The target was vitellogenin-6 (vit-6) of Caenorhabditis elegans.

Target sequence: ANCVVKSTKINTFDQVAYRNQFTPCYSVLAKDCGSEKSEPRFVVLMKKINEKKEWKNVKVVYGENEIEMYKTEEGLICRVNGEEIEYQPESEIEKKQYNIIWLNKNTLKFDSDDVTVQFDGVNARIHLSALYRNQQCGLCGHYDNEKETEFYDAENQENTIPKFAKSYLYKDSKCN

Starting nanobody, numbered sequentially along the chain: QVQLVESGGGLVQPGGSLRLSCAASGFRFSSYAMNWVRQPPGKGLEWVSYISKSGDSTTYADSVEGRFTIIRDNDKKMVYLQMTSLKTEDTAVYYCARERYYDFETGTYAMDVEGQGTQVTVSS

Predicted structure:
């Protein structure tokens, strides 16, 4: 299943389209919501980084790793745990629990068995393994093949679209 | 460089079976969904089947559903198309294709069709 996130539109895993405006604070696009006792296996976050351009920052928290992808005037940048990584030809990349792949000059892919994120600095496509059916939450919906529950928050409460979107605002020191 | 080498085609009678193979190299095979497409004589490319990168999801064109099965082996970097109950309209050159990326402008997936294909001819 795929969630497509554009500058002002989101098409969820269950094919429900709605308008959303990103802010300089991270919002949760997709998150492992199926585990009570442990940290989520993954969290995919997005925020706006430029008021005059539609540039975004995507962060993937995957296990103990933070992967950050964002656009600059010099091109698309990827940082792993704060350290910028260099382009590497795909044939030279060794298999890991996740991989960062340059699909072309302007498009990066975070690739794992759980979640895949394609990002071009403005738009994102998120693909989830079928294992996360009924176990995912975020702005990309619940992946439960039910359009009526798409805007339930993480506590399964029905919300208007603005309240639903606010419930997935990721809290950090600069954003609350 | 991306390489896709198709094989396993041949001449078969209607109702027969064939198994096509696609050997992949030059890219991280397990990170890409794969497709079969075909080109009937005198016509353009026609999508046949899709398999996700893990193999946990498959889809088929209406014309082949129930008759064709797509399978992948990530350790061997192979994609297969098991064809049964073949019909004369299945006659075509078959290609495997790598899904490249999602095109946000068109809403479609760009695909690489790199090989020379393998000819399947269904004739009595």
């Amino acid at each position: 299943a795929n969630c497509v996130v554009k500058s002002t539109k989101i098409n969820t895993f269950d094919q429900v389209a709605y308008r959303n405006q990103f802010t300089p604070c991270y919002s949760v696009l997709a998150k492992d919501c199926g585990s009570e006792k442990s940290e989520p296996r993954f969290v995919v976050l997005m925020k706006k980084i430029n008021e005059k351009k539609e540039w975004k920052n995507v962060k993937v928290v995957y296990g103990e790793n933070e992967i950050e992808m964002y656009k600059t005037e010099e091109g698309l940048i990827c940082r792993v745990n704060g350290e910028e990584i260099e382009y590497q030809p795909e044939s030279e990349i060794e298999k890991k629990q996740y991989n960062i792949i340059w699909l072309n000059k302007n498009t990066l892919k975070f690739d794992s068995d759980d979640v895949t994120v394609q990002f071009d600095g403005v738009n994102a496509r998120i693909h989830l393994s079928a294992l996360y059916r009924n176990q995912q939450c975020g702005l990309c919906g619940h992946y439960d093949n039910e359009k009526e529950t798409e805007f339930y928050d993480a506590e399964n409460q029905e919300n208007t679209i603005p309240k639903f979107a606010k419930s997935y605002l990721y809290k950090d020191s600069k954003c609350n | 460089q991306v390489q896709l080498v198709e094989s396993g085609g041949g001449l078969v009678q209607p109702g027969g079976s064939l198994r096509l193979s696609c050997a992949a190299s030059g890219f991280r095979f397990s990170s890409y969904a794969m497709n079969w497409v075909r080109q009937p004589p005198g016509k353009g490319l026609e999508w046949v089947s899709y398999i996700s990168k893990s193999g946990d999801s498959t889809t088929y064109a209406d014309s082949v559903e129930g008759r064709f099965t797509i399978i992948r082996d990530n350790d061997k970097k192979m994609v297969y198309l098991q064809m049964t109950s073949l019909k004369t309209e299945d006659t075509a050159v078959y290609y495997c294709a790598r899904e490249r990326y999602y095109d946000f402008e068109t809403g479609t997936y760009a695909m690489d069709v790199e090989g020379q294909g393998t000819q399947v001819t269904v004739s009595s």

All structures and changes in binding described here were predicted by computation, not measured.

## Mutant 1: Y32H+Y102L

The binder's Tyr32 hydrogen-bonded to target Glu90, while its Tyr102 lay against target Val4 and Arg125. Carrying Y32H+Y102L, the binder was predicted to bind less readily than the starting design. No reliable pose emerged, so the loss could not be traced to either ring.

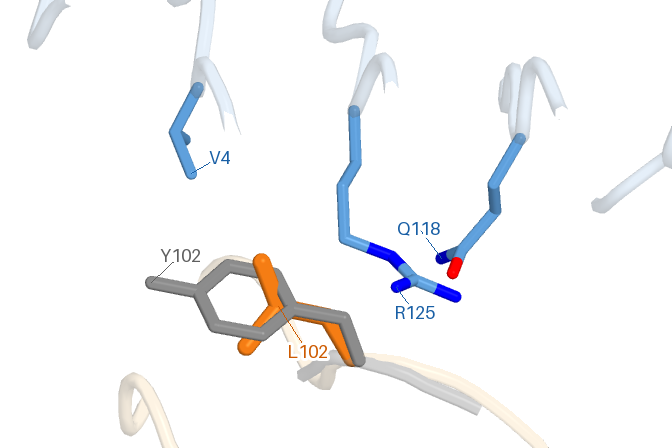
Y102L beside target Val4, Gln118 and Arg125, with the old side chain gray, the new one orange and target residues blue. Here and below, any dashes link polar atoms that lie close in one sampled model; the discussion ignores those that don't recur across predictions.

## Mutant 2: S31N+Y50G

Binder Ser31 hydrogen-bonded to target Asp111 and, through its backbone, Lys109; binder Tyr50 made no lasting contact. With S31N+Y50G in place, the binder fell far below the incumbent in predicted binding. It could not be placed with confidence, though asparagine may have been too large for the serine's site.

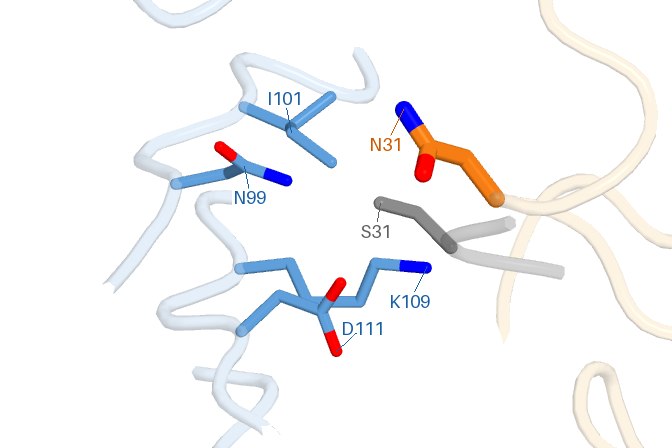
S31N with target Asn99, Ile101, Lys109 and Asp111.

## Mutant 3: R28K+Y50G

Binder Arg28 lay along the target's Glu90–Glu94 loop, hydrogen-bonding to the backbone of Ile93 and Glu94. Relative to the incumbent, R28K+Y50G left the computed association about the same and was not kept. Lys28 formed a salt bridge with target Glu94, perhaps offsetting the lost bonds. Tolerance of Y50G here implicated S31N in the previous loss.

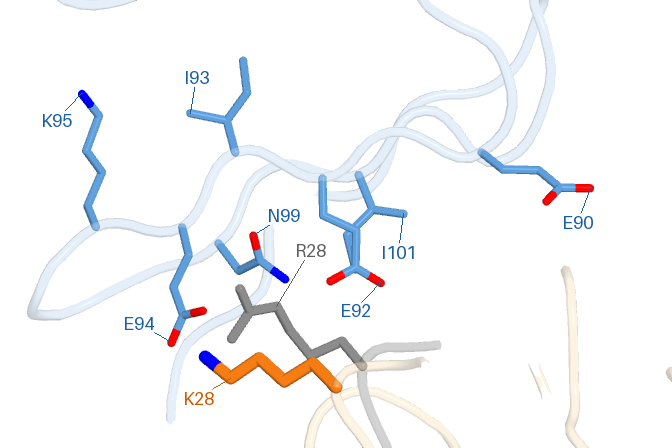
R28K with target Glu90, Ile93, Glu94 and Asn99.

## Mutant 4: N35S+Y50A

Neither Asn35 nor Tyr50 of the binder touched the target consistently. Given N35S+Y50A, the binder was expected to bind slightly more readily, and it became the incumbent. The smaller residues made no lasting contact either, leaving the gain unexplained.

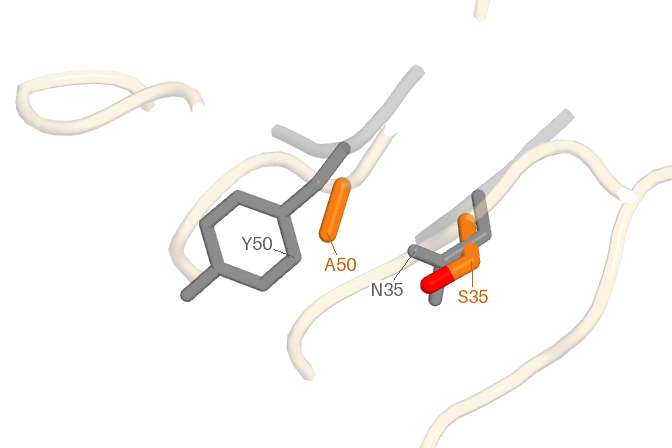
Y50A and N35S, with no target residue near enough to draw.

## Mutant 5: Y32D+Y102E+F104S

Binder Tyr32 rested on target Glu90 and Leu103, Tyr102 on target Val4 and Arg125, and Phe104 among target Val4, Asp120 and Asn123–Arg125. With Y32D+Y102E+F104S in place, the binder was predicted to underperform the incumbent by a wide margin. No dependable pose was found. Smaller polar side chains probably could not replace the rings' broad packing surfaces.

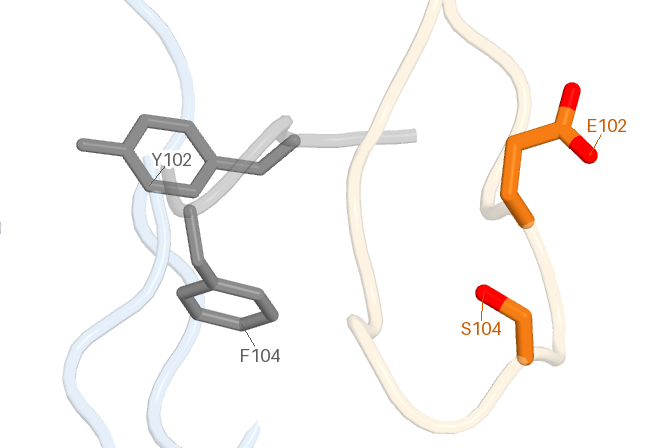
F104S and Y102E, with the old binder overlaid on the new pose and no target residue near enough to draw.

## Mutant 6: R28T+S30R+S35N+A50G

Binder Arg28 leaned on target Glu90 and Asn99, whereas binder Ser30, Ser35 and Ala50 had no regular partners. Relative to the incumbent, R28T+S30R+S35N+A50G strengthened the modelled association and was carried forward.

Thr28 hydrogen-bonded to the target backbone at Ser91 and Ile93, and Arg30 did so at Ile93 and Glu94. Target Glu92 gained a hydrogen bond from binder Gly26 and a salt bridge from binder Lys77, although binder Asp56 lost its bond to target Ala130. Fuller engagement of the loop probably helped, but no single edit could be credited.

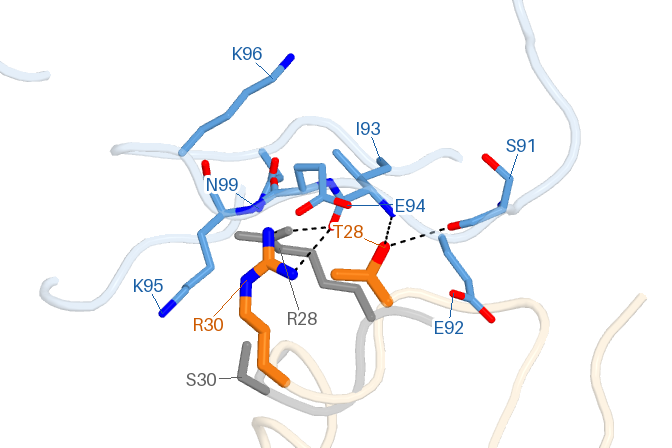
R28T and S30R with target Ser91 through Lys96 and Asn99.

## Mutant 7: R100W

Binder Arg100 hydrogen-bonded to the backbone of target Leu103. Bearing R100W, the binder was predicted to bind less readily than the incumbent. Tryptophan only grazed Leu103, and the pose shifted. Despite new contacts elsewhere, binder Gly26 and Thr28 lost their hydrogen bonds to the loop, suggesting that the rigid ring fitted poorly where a flexible chain had served.

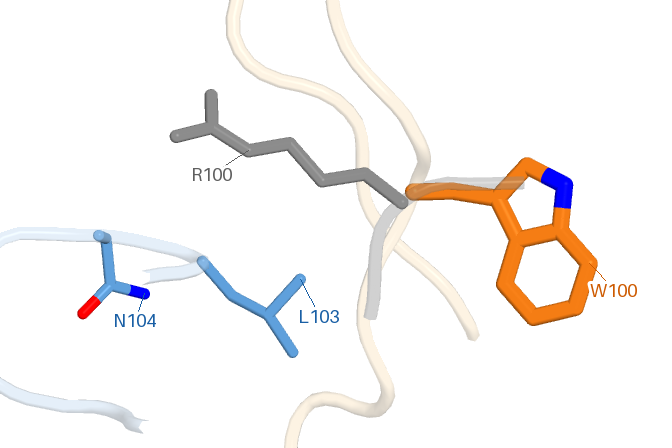
R100W with target Leu103 and Asn104.

## Mutant 8: A33D+R100K+F104Y

Binder Ala33 had no stable partner, Arg100 held target Leu103, and Phe104 occupied the patch around target Val4. With A33D+R100K+F104Y in place, the binder roughly matched the incumbent in predicted binding and was set aside. Lys100 kept the bond to Leu103. Tyr104 preserved the packing and added hydrogen bonds to target Gln118, Asn123 and Arg125, which may only have repaid the cost of taking its hydroxyl out of water.

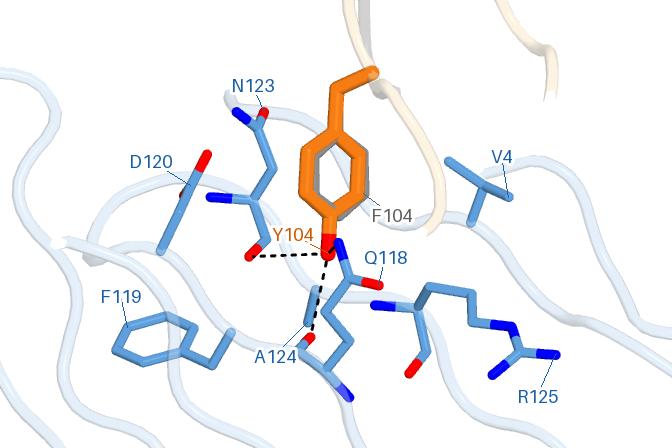
F104Y with target Val4, Gln118, Asp120, Asn123 and Arg125.

## Mutant 9: T28Y+R100K

Binder Thr28 bonded to the target backbone at Ser91 and Ile93, as Arg100 did at Leu103. Relative to the incumbent, T28Y+R100K strengthened the predicted association, and both edits were kept.

Tyr28 spread across target Ile93, Lys95, Asn99 and Ile101 and hydrogen-bonded to Asn99, while binder Ser31 gained a bond to target Lys109. Lys100 merely brushed the target. Covering the nonpolar isoleucines with a ring seemed the likelier source of the gain, although that edit was not tested alone.

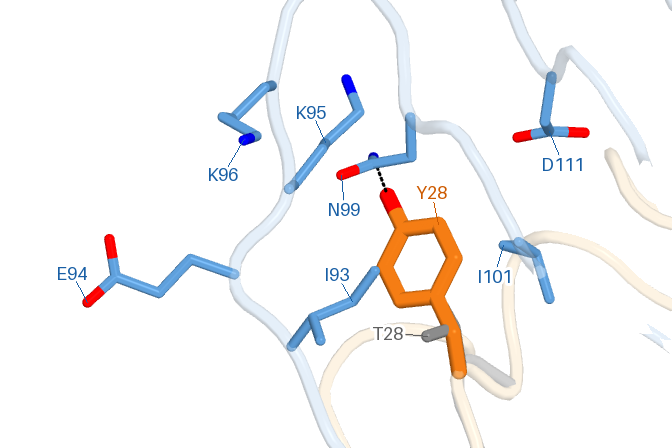
T28Y with target Ile93, Lys95, Asn99 and Ile101.

## Mutant 10: Y28K+A33D+T108K

Binder Tyr28 covered the target's isoleucine patch; binder Ala33 and Thr108 made no persistent contact. Carrying Y28K+A33D+T108K, the binder was expected to bind far less readily than the incumbent. Lys28 touched target Glu90 and Asn99 but neither isoleucine, and Asp33 and Lys108 found no partners. Lost packing probably contributed, though the added charges may also have mattered.

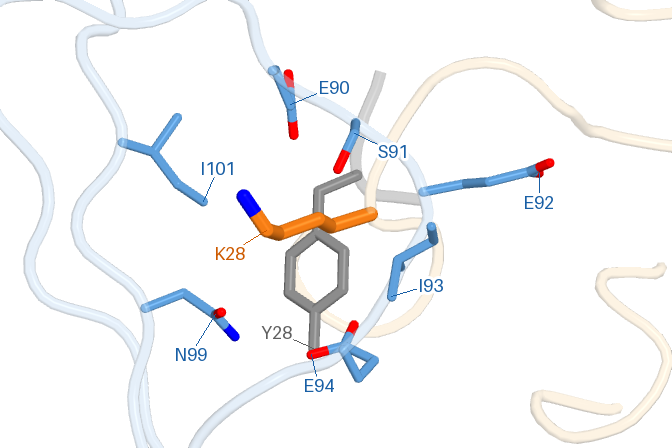
Y28K with target Glu90, Ile93, Asn99 and Ile101.

## Mutant 11: Y28T+S57K

The ring of binder Tyr28 reached from target Ile93 to Ile101, while binder Ser57 had no settled contact. With Y28T+S57K in place, the binder underperformed the incumbent in computed binding. Thr28 regained its bonds to the loop backbone but did not reach Ile101, and Lys57 stayed unengaged. Those bonds were apparently worth less than the ring's packing.

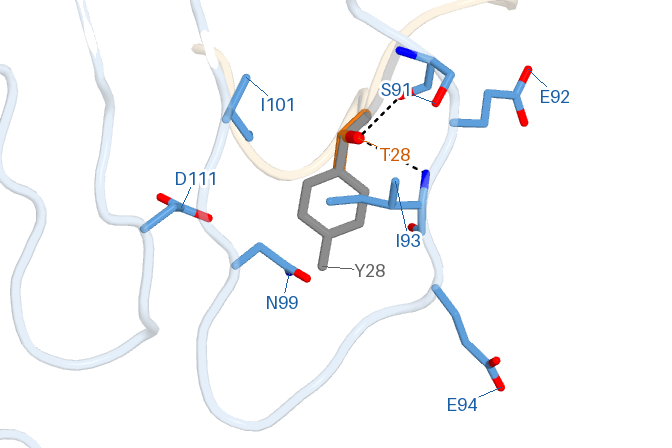
Y28T with target Ser91, Ile93, Asn99 and Ile101.

## Mutant 12: Y28I+A33D+K100R

Besides packing, binder Tyr28 hydrogen-bonded to target Asn99; binder Ala33 was unengaged, and Lys100 skimmed target Glu90 and Leu103. Y28I+A33D+K100R scarcely altered the predicted association relative to the incumbent, which was retained. Ile28 contacted both target isoleucines, Arg100 recovered its bond to Leu103, and binder Arg30 paired with target Glu94. In this combination, an aliphatic side chain seemed able to stand in for the ring.

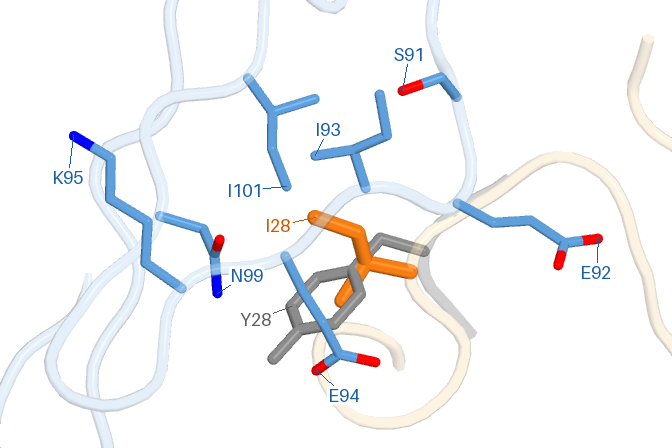
Y28I with target Glu92, Ile93, Glu94, Asn99 and Ile101.

## Mutant 13: Y28T+K100R+Y109W

Binder Tyr28 lay on the isoleucine patch, Lys100 hardly met the target, and Tyr109 rested against target Arg125. Given Y28T+K100R+Y109W, the binder was predicted to bind less readily than the incumbent. Thr28 and Arg100 resumed their bonds to the target backbone, and Trp109 still lay against Arg125. Undoing the edits of mutant 9 was probably enough to explain the decline.

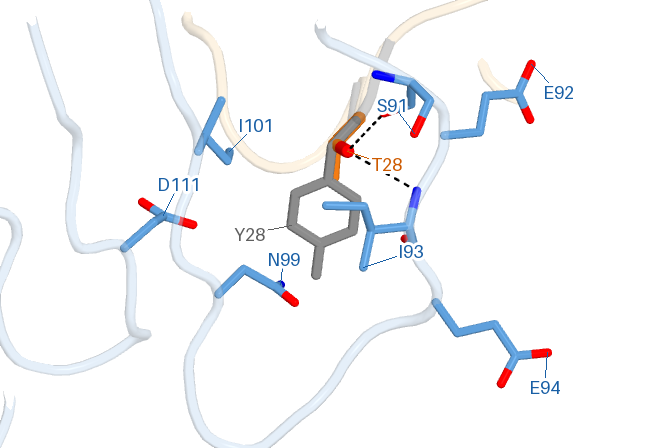
Y28T with target Ser91 through Glu94, Asn99 and Ile101.

## Mutant 14: F27R+Y28I+A33D

Binder Phe27 lightly touched target Glu90–Glu92, Tyr28 covered the isoleucines, and Ala33 lacked a partner. With F27R+Y28I+A33D in place, the binder fell far short of the incumbent in predicted binding. Arg27 formed a salt bridge with target Glu90, but Ile28 missed both target Ile93 and Ile101. Comparison with mutant 12 suggested that Arg27 drew its neighbor off the patch, although the two mutants also differed at position 100.

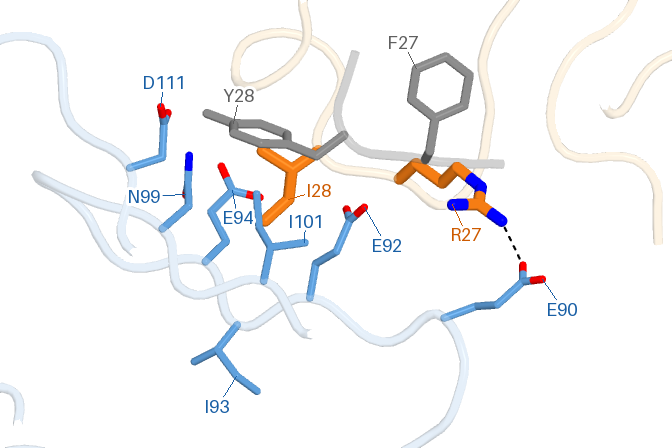
Y28I and F27R with target Glu90, Glu92, Ile93, Asn99 and Ile101.

## What the target favored

Mutant 9 was the best overall. It differed from the start by R28Y+S30R+Y50G+R100K and was predicted, with a confidently modelled interface, to bind far better.

Final sequence: QVQLVESGGGLVQPGGSLRLSCAASGFYFRSYAMNWVRQPPGKGLEWVSGISKSGDSTTYADSVEGRFTIIRDNDKKMVYLQMTSLKTEDTAVYYCAREKYYDFETGTYAMDVEGQGTQVTVSS

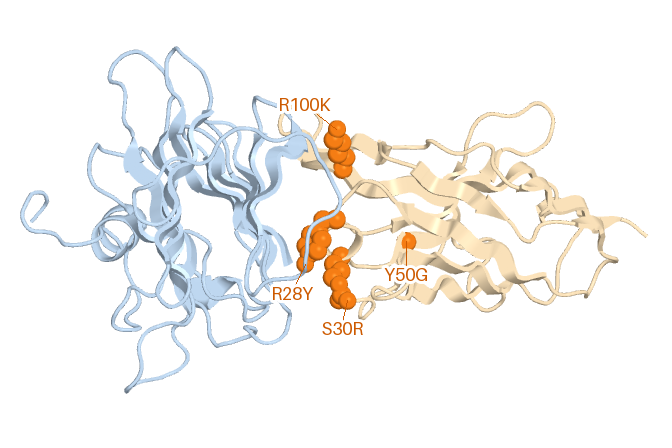
The final complex, with the target pale blue, the binder pale orange and side chains that differ from the start as orange spheres.

The predictions favored a tyrosine, or possibly an isoleucine, at binder position 28 to cover target Ile93 and Ile101. Polar contacts accompanied it: binder Gly26 and Lys77 met target Glu92, binder Tyr32 and Arg98 met target Glu90, and the binder's small Ser31 and cationic Lys53 met target Asp111. Binder Arg30 ended near the like charge of target Lys95, so its own value remained uncertain. Aromatic residues at binder positions 102, 104 and 109 covered the surface around target Val4 and Arg125, and position 100 accepted either arginine or lysine.

The predictions argued against tryptophan at binder position 100 and, less directly, against enlarging Ser31, placing arginine at 27, or trading the interface rings for small or charged residues. Added hydrogen bonds and salt bridges did not by themselves ensure better predicted binding, particularly when nonpolar packing was lost.